# Mutating an antibody Fv against RpfG

The target is the cyclic di-GMP phosphodiesterase response regulator RpfG from the Terrabacteria group, possibly a single domain of it.

Target sequence: MLPIADWVLKHHEWWNGGGYPLALSGEEIPLECRILAIADAYDAMTSDRPYRKAMSHAAAVKELQAYSGRQFDPSLVDIFTSIYGEHA

Starting Fv, with VH and VL each numbered sequentially: VH: EVHLLESGGNLVQPGGSLRLSCAASGFTIGDYPMSWVRQAPGKGLEWVSGVSGIEDTIDYADAVKGRFTITRDNSKNTLYLQMNSLRAEDTAIYYCAKSLRVILPGAFDSWGQGTLVTVSS VL: DIQMTQSPSSLSASVGDRVTITCQASQDIGKFLAWYQQKPGKAPELRIYDASSLQTGVPSRFSGSGSGTDFTFTISSLQPEDIATYYCQQYFKRLLTFGPGTKVDIK

The predicted pose of the binder on its target:
């Protein structure tokens, strides 16, 4: 059987338990998956797509902050913005 | 200037089908989560369905799941709602709404004027 | 599903009055709440997002406060053009829900 649950956790579980398939919340979500959720969203926002121009670093950080506590782990968003905000 | 224009509302019999369109201008529809929100005559607002921004995740309200299909055509800058197996309780003005933020449906900062769907025998 | 309630269901007030509308969520939704104004025959318009942030172009007499489960929308000095129905809406979970609305009239 393919490890579909791990792949889905990277893309669809939310810090607040509003995601799927397992509706995991908070620290029930593996740390690696919480980190990758932020990194994947940031990469998607800052990369060109067929119908969407890449966002600036500053705009992408603001979007991550707007979803802190909903989709993303607030502590990890704070760490991410602290590290990359200084070196951007 | 951001504009949303719905079309396709009509009078249909129960069990019938309709396809609603929402033509967007002033922004690229693929950049933002988009939703359909309906309002029955004299009633409140009810979220129907949404498509997320960068992940294209689709969600439906329980009342329409399995009967309605939301699609986004980026090449035409247009959002669609295919409505099948229509019921009297689907009678409403259907609004197209654009989310303020770019990842998930949320606060809707732009709305069309709506298109009326009437389901009556 | 997150249920939203509003109080009062309707009110009448005089021009210049302070108007307060409340919204309550069935569970903690953090700050993820919006307020809309809908004038008769028109589409809704966003007034407040993230519980307390004023949307661009919205008059400063409109404000919002609260977090968690209890939220307040205030018009500091009611104007004739503020006659409308006001809705709260949560966007904490992926299934979005609106409050039932509060109708505001002028005496």

All structures and effects on binding here come from computational prediction, not measurement.

## Round 1: VL R94K

In the starting design, our first template, VL R94 in CDR-L3 lies against target W14 and Y20. Compared with the template, R94K produces roughly equivalent predicted binding. Lysine keeps the charge but only grazes target W14 and G18, so arginine's aromatic contacts seem to contribute little. The template stays.

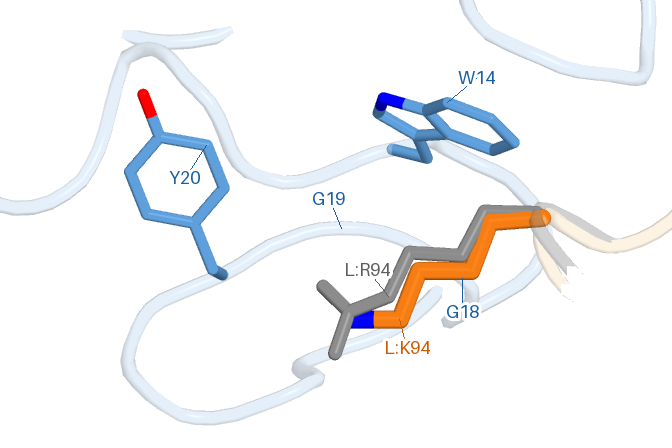
VL R94K near target W14, G18, G19 and Y20, with the old side chain gray, the new one orange and target residues blue. Only one of the repeated predictions is pictured each time, with dashes for its possible hydrogen bonds; some don't hold up in repeat predictions, and the text doesn't count them.

## Round 2: VL F32T + Y91F + L96A

All three residues meet target R70. VL F32 in CDR-L1 rests against it, while in CDR-L3, Y91 adds packing and a backbone hydrogen bond and L96 brushes it.

This combination seems to hurt predicted binding and is dropped. The model cannot place the Fv reliably, so the new contacts are unknown. Shrinking two side chains around R70 may remove support, but no single mutation can be blamed.

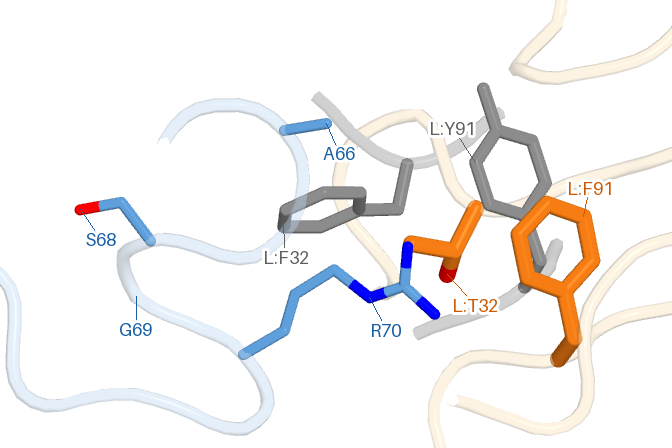
VL F32T + Y91F beside target A66, S68, G69 and R70.

## Round 3: VL F92R

VL F92 in CDR-L3 packs against target N16 and makes backbone hydrogen bonds with N16 and R70. Following F92R, the complex shows impaired predicted binding and no dependable binding geometry. A flexible, charged side chain may substitute poorly for the ring, particularly with target R70 nearby to repel it. We keep phenylalanine.

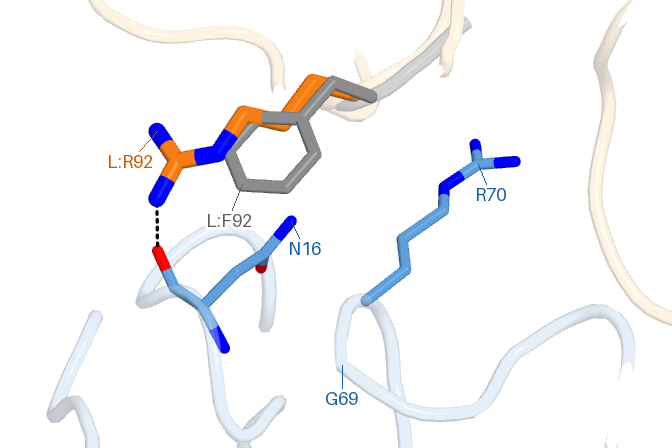
VL F92R beside target N16, G69 and R70.

## Round 4: VL Q55H

VL Q55 in CDR-L2 has no consistent contact with the target. For this binder, Q55H is predicted to be about binding-neutral. Histidine also stays clear of the target, which probably explains the result. The template is unchanged.

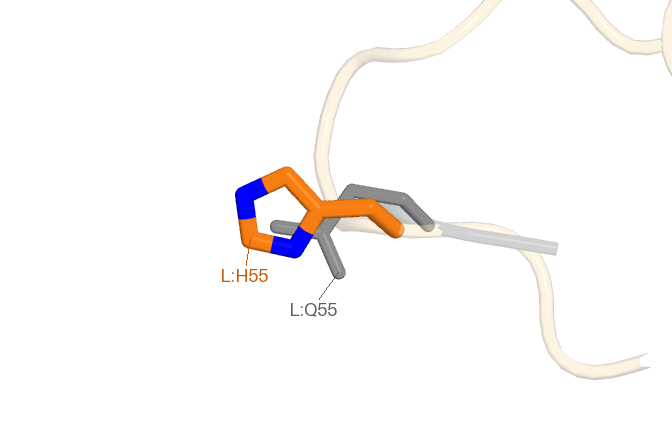
VL Q55H, with no target residue near enough to draw.

## Round 5: VL Y91D

VL Y91 sets its ring against target R70 and bonds to it through the backbone. If the binder acquires Y91D, the complex is expected to be more stable, and this design becomes the template.

Aspartate keeps the backbone hydrogen bond and gives up the packing. Its negative charge may complement R70, although no salt bridge appears. Elsewhere, VH R101 loses its salt bridge to target E63, so the contacts alone do not explain the gain.

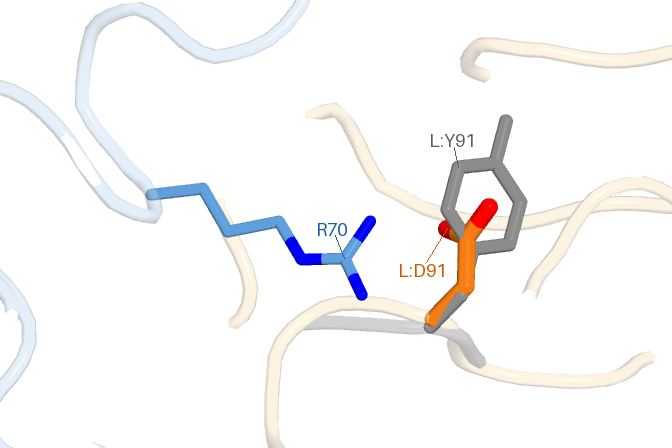
VL Y91D beside target R70.

## Round 6: VH G53Q + D56E + VL K93S

VH G53 and D56 in CDR-H2 only skim target R49. VL K93 in CDR-L3 lies against target N16 and hydrogen-bonds to its backbone. Relative to the template, these mutations produce looser predicted binding, and we discard them.

Neither new VH residue holds a contact, and VL S93 just grazes target R70. Serine is probably too short to replace lysine at N16, though the VH mutations may share the cost.

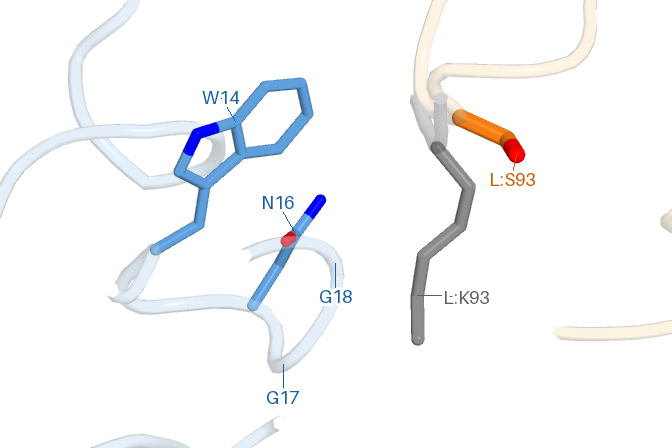
VL K93S near target W14, N16, G17 and G18.

## Round 7: VH D31S

VH D31 in CDR-H1 sits against target R52. In the model, D31S seems to help binding, and it joins the template.

Serine keeps the same contact, leaving the reason unclear. Aspartate forms no salt bridge here, so a small neutral residue may offer similar packing without the cost of stripping water from a charge.

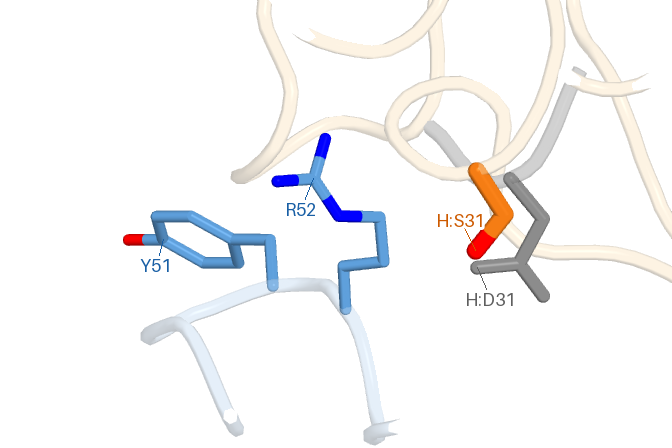
VH D31S beside target Y51 and R52.

## Round 8: VH G30K + I54V + VL K93L

VH G30 in CDR-H1 brushes target R52, VH I54 in CDR-H2 contacts target A44 and M45, and VL K93 bonds to target N16. Following these mutations, the complex shows severely impaired predicted binding, so the template stands.

VH K30 reaches target Y51, but the shorter V54 only grazes A44. VL L93 has no side-chain donor and makes just glancing contacts. The N16 bond disappears as in round 6, hinting that it matters, although neither round isolates it.

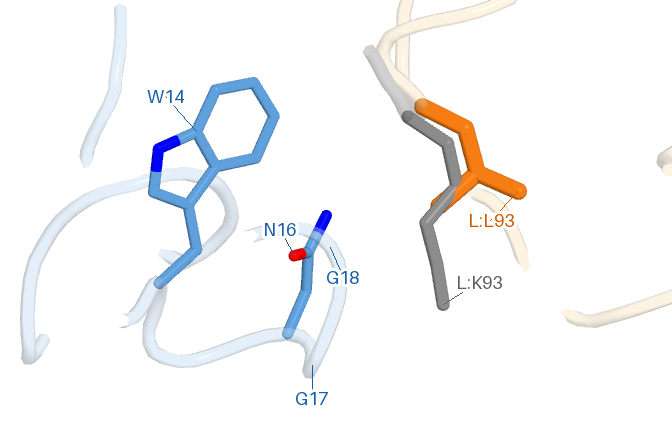
VL K93L near target W14, N16, G17 and G18.

## Round 9: VH S31D + I103A + VL F32M

VH S31 touches target R52, and VL F32 touches target R70. VH I103 in CDR-H3 nestles among target M45, Y67 and F72, with a backbone hydrogen bond to Y67. For this binder, the combination greatly hinders predicted binding and is rejected.

No trustworthy arrangement of the complex emerges. Alanine would leave the hydrophobic patch largely uncovered, but the set also removes an aromatic ring and reverses round 7's gain.

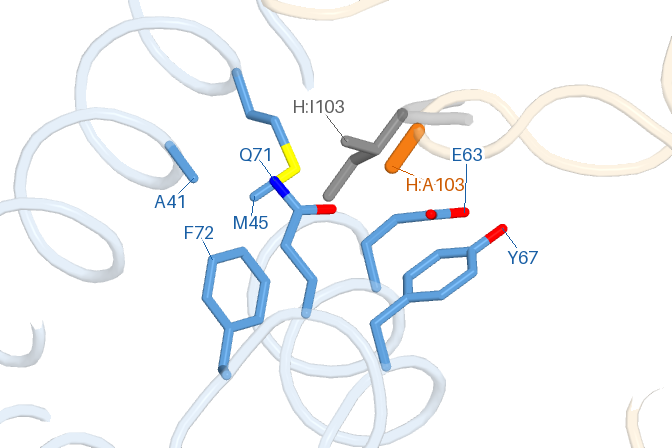
VH I103A among target A41, M45, E63, Y67, Q71 and F72.

## Round 10: VH S31D + V102P + L104T

VH S31 contacts target R52. In CDR-H3, VH V102 packs against target M45, M55 and E63, and VH L104 against target W14, Y67 and Q71. Their backbones bond to E63 and Y67, respectively. With these mutations, the complex is expected to be less stable, and we keep the template.

D31 still touches R52, T104 adds hydrogen bonds to R70 and Q71, and VH R101 regains its salt bridge. However, proline, which has no backbone NH, loses the E63 bond and the M45 contact. VH E55 also approaches the like-charged target D40. These costs, plus the return to D31, may outweigh the gains.

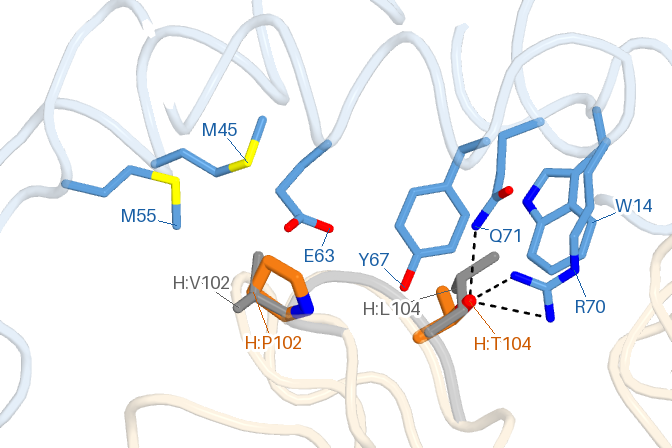
VH L104T + V102P near target W14, M45, M55, E63, Y67, R70 and Q71.

## Round 11: VH S99D + L104G + VL R94I

VH S99 in CDR-H3 makes no lasting target contact. VH L104 covers target W14, Y67 and Q71, and VL R94 leans on W14. Compared with the template, these mutations produce tighter predicted binding, and all three carry forward.

D99 remains out of contact and I94 only brushes W14, while G104 makes backbone hydrogen bonds to Y67, R70 and Q71. VH I103 switches its backbone bond from Y67 to target E63, and VL F32 gains contact with Y67. VH I54 and V102 lose their packing against target A44 and M45, respectively. Glycine may let the loop settle closer, but this round cannot apportion credit.

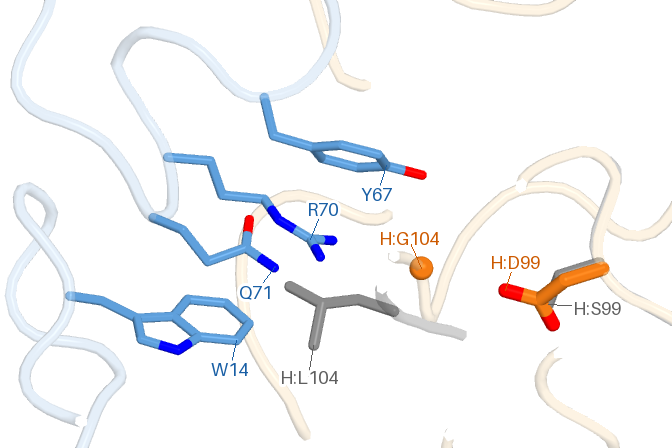
VH L104G + S99D, shown with target W14, Y67, R70 and Q71.

## Round 12: VL K31R

VL K31 in CDR-L1 hydrogen-bonds to the backbone of target A66. K31R seems about binding-neutral in the model and is not adopted. Arginine only skims target Q65 and A66, suggesting that the lysine's bond is dispensable.

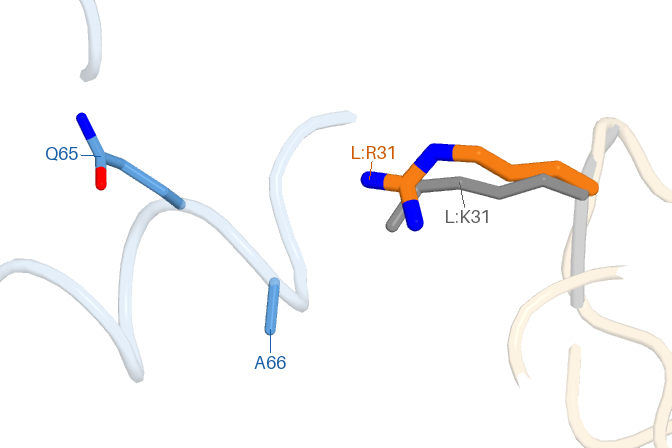
VL K31R beside target Q65 and A66.

## Round 13: VH I103F + G104N + P105N

In CDR-H3, VH I103 contacts target M45, E63, Y67 and F72. The backbone of VH G104 bonds to target Y67, R70 and Q71, and that of VH P105 to R70. Following these mutations, the complex shows impaired predicted binding, and the template is retained.

F103 shifts its packing from M45 and E63 toward target A41 and Q71. N105 keeps its bond, but N104 touches target W14 and preserves only the Y67 bond. Added bulk may displace the loop, though the three effects cannot be separated.

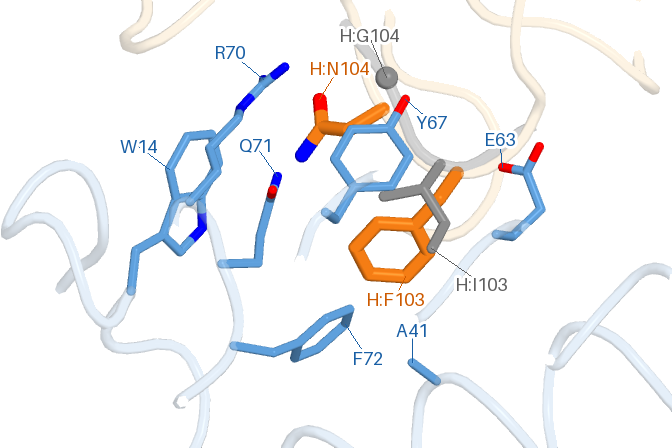
VH I103F + G104N near target W14, A41, E63, Y67, R70, Q71 and F72.

## Round 14: VH G104L

This mutation restores leucine where VH G104 bonds to target Y67, R70 and Q71. For this binder, G104L hinders predicted binding, so glycine stays.

Leucine packs against all three and target W14, yet loses the R70 and Q71 bonds. VH I103 also loses its hold on target E63, although some packing returns elsewhere. This single reversal supports glycine's part in round 11: close backbone approach seems worth more here than side-chain packing.

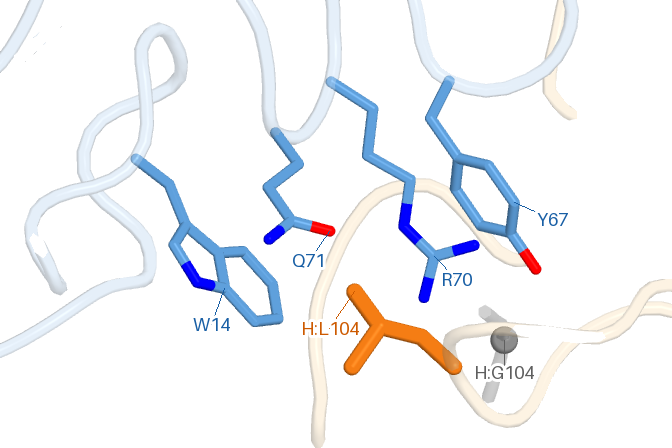
VH G104L near target W14, Y67, R70 and Q71.

## Round 15: VL F92E

VL F92 rests against target N16 and bonds to it through the backbone. If the binder acquires F92E, the complex is expected to be much less stable, and the mutation is rejected.

Glutamate keeps both contacts and adds another hydrogen bond to N16. However, VH G104 loses its bond to target R70, VL F32 leaves target Y67, and contacts around target Y51 shift. Since arginine also fares poorly here, the neutral ring may help position the neighboring loops.

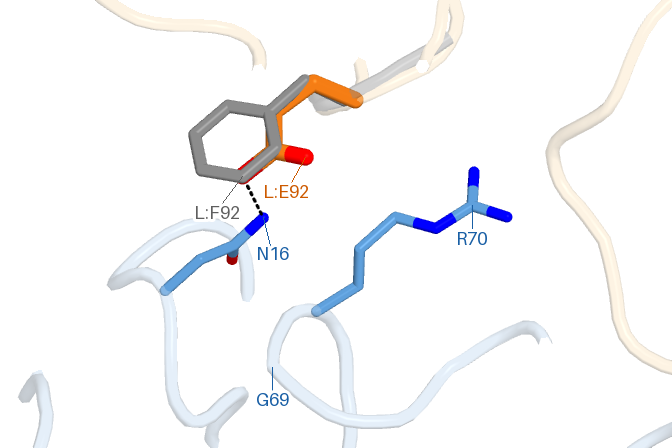
VL F92E beside target N16, G69 and R70.

## The final design

The best design comes from round 11 and carries VH D31S + S99D + L104G and VL Y91D + R94I. Its predicted binding is far better than the starting Fv's, with moderate confidence in the interface.

Final sequence: VH: EVHLLESGGNLVQPGGSLRLSCAASGFTIGSYPMSWVRQAPGKGLEWVSGVSGIEDTIDYADAVKGRFTITRDNSKNTLYLQMNSLRAEDTAIYYCAKDLRVIGPGAFDSWGQGTLVTVSS VL: DIQMTQSPSSLSASVGDRVTITCQASQDIGKFLAWYQQKPGKAPELRIYDASSLQTGVPSRFSGSGSGTDFTFTISSLQPEDIATYYCQQDFKILLTFGPGTKVDIK

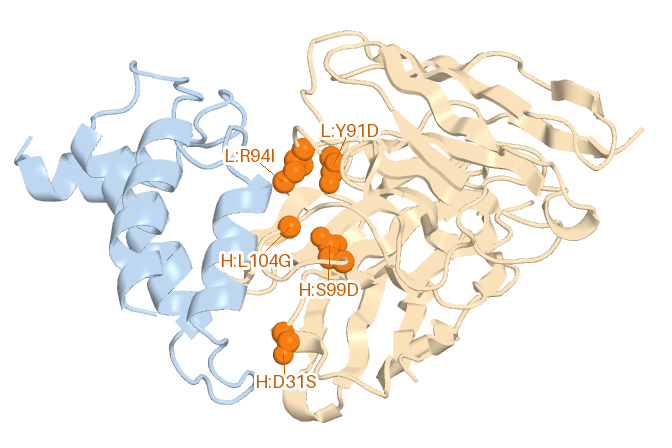
The whole final complex, with the target pale blue, the binder pale orange and side chains that differ from the start as orange spheres.

## What this target wants

The predictions favor an interface centered on CDR-H3. VH V102 and I103 supply medium-sized hydrophobic side chains for target M55, M45, Y67 and F72, along with backbone bonds to target E63. Glycine at VH 104 lets the backbone bond to target Y67, R70 and Q71, with VH P105 also engaging R70.

Around this core, they favor small, neutral serine at VH 31 against target R52, aspartate at VL 91 near R70, and phenylalanine at VL 92 against target N16. VL F32 and the long hydrogen-bond donor VL K93 also look worth keeping, though both are tested only in combinations. VL 31, 55 and 94 appear more tolerant.

The predictions argue against charge at VL 92, bulk at VH 104 and, less certainly, proline at VH 102 or a change of size at VH 103. An extra hydrogen bond or salt bridge seems not to pay when it comes with the loss of CDR-H3's backbone contacts.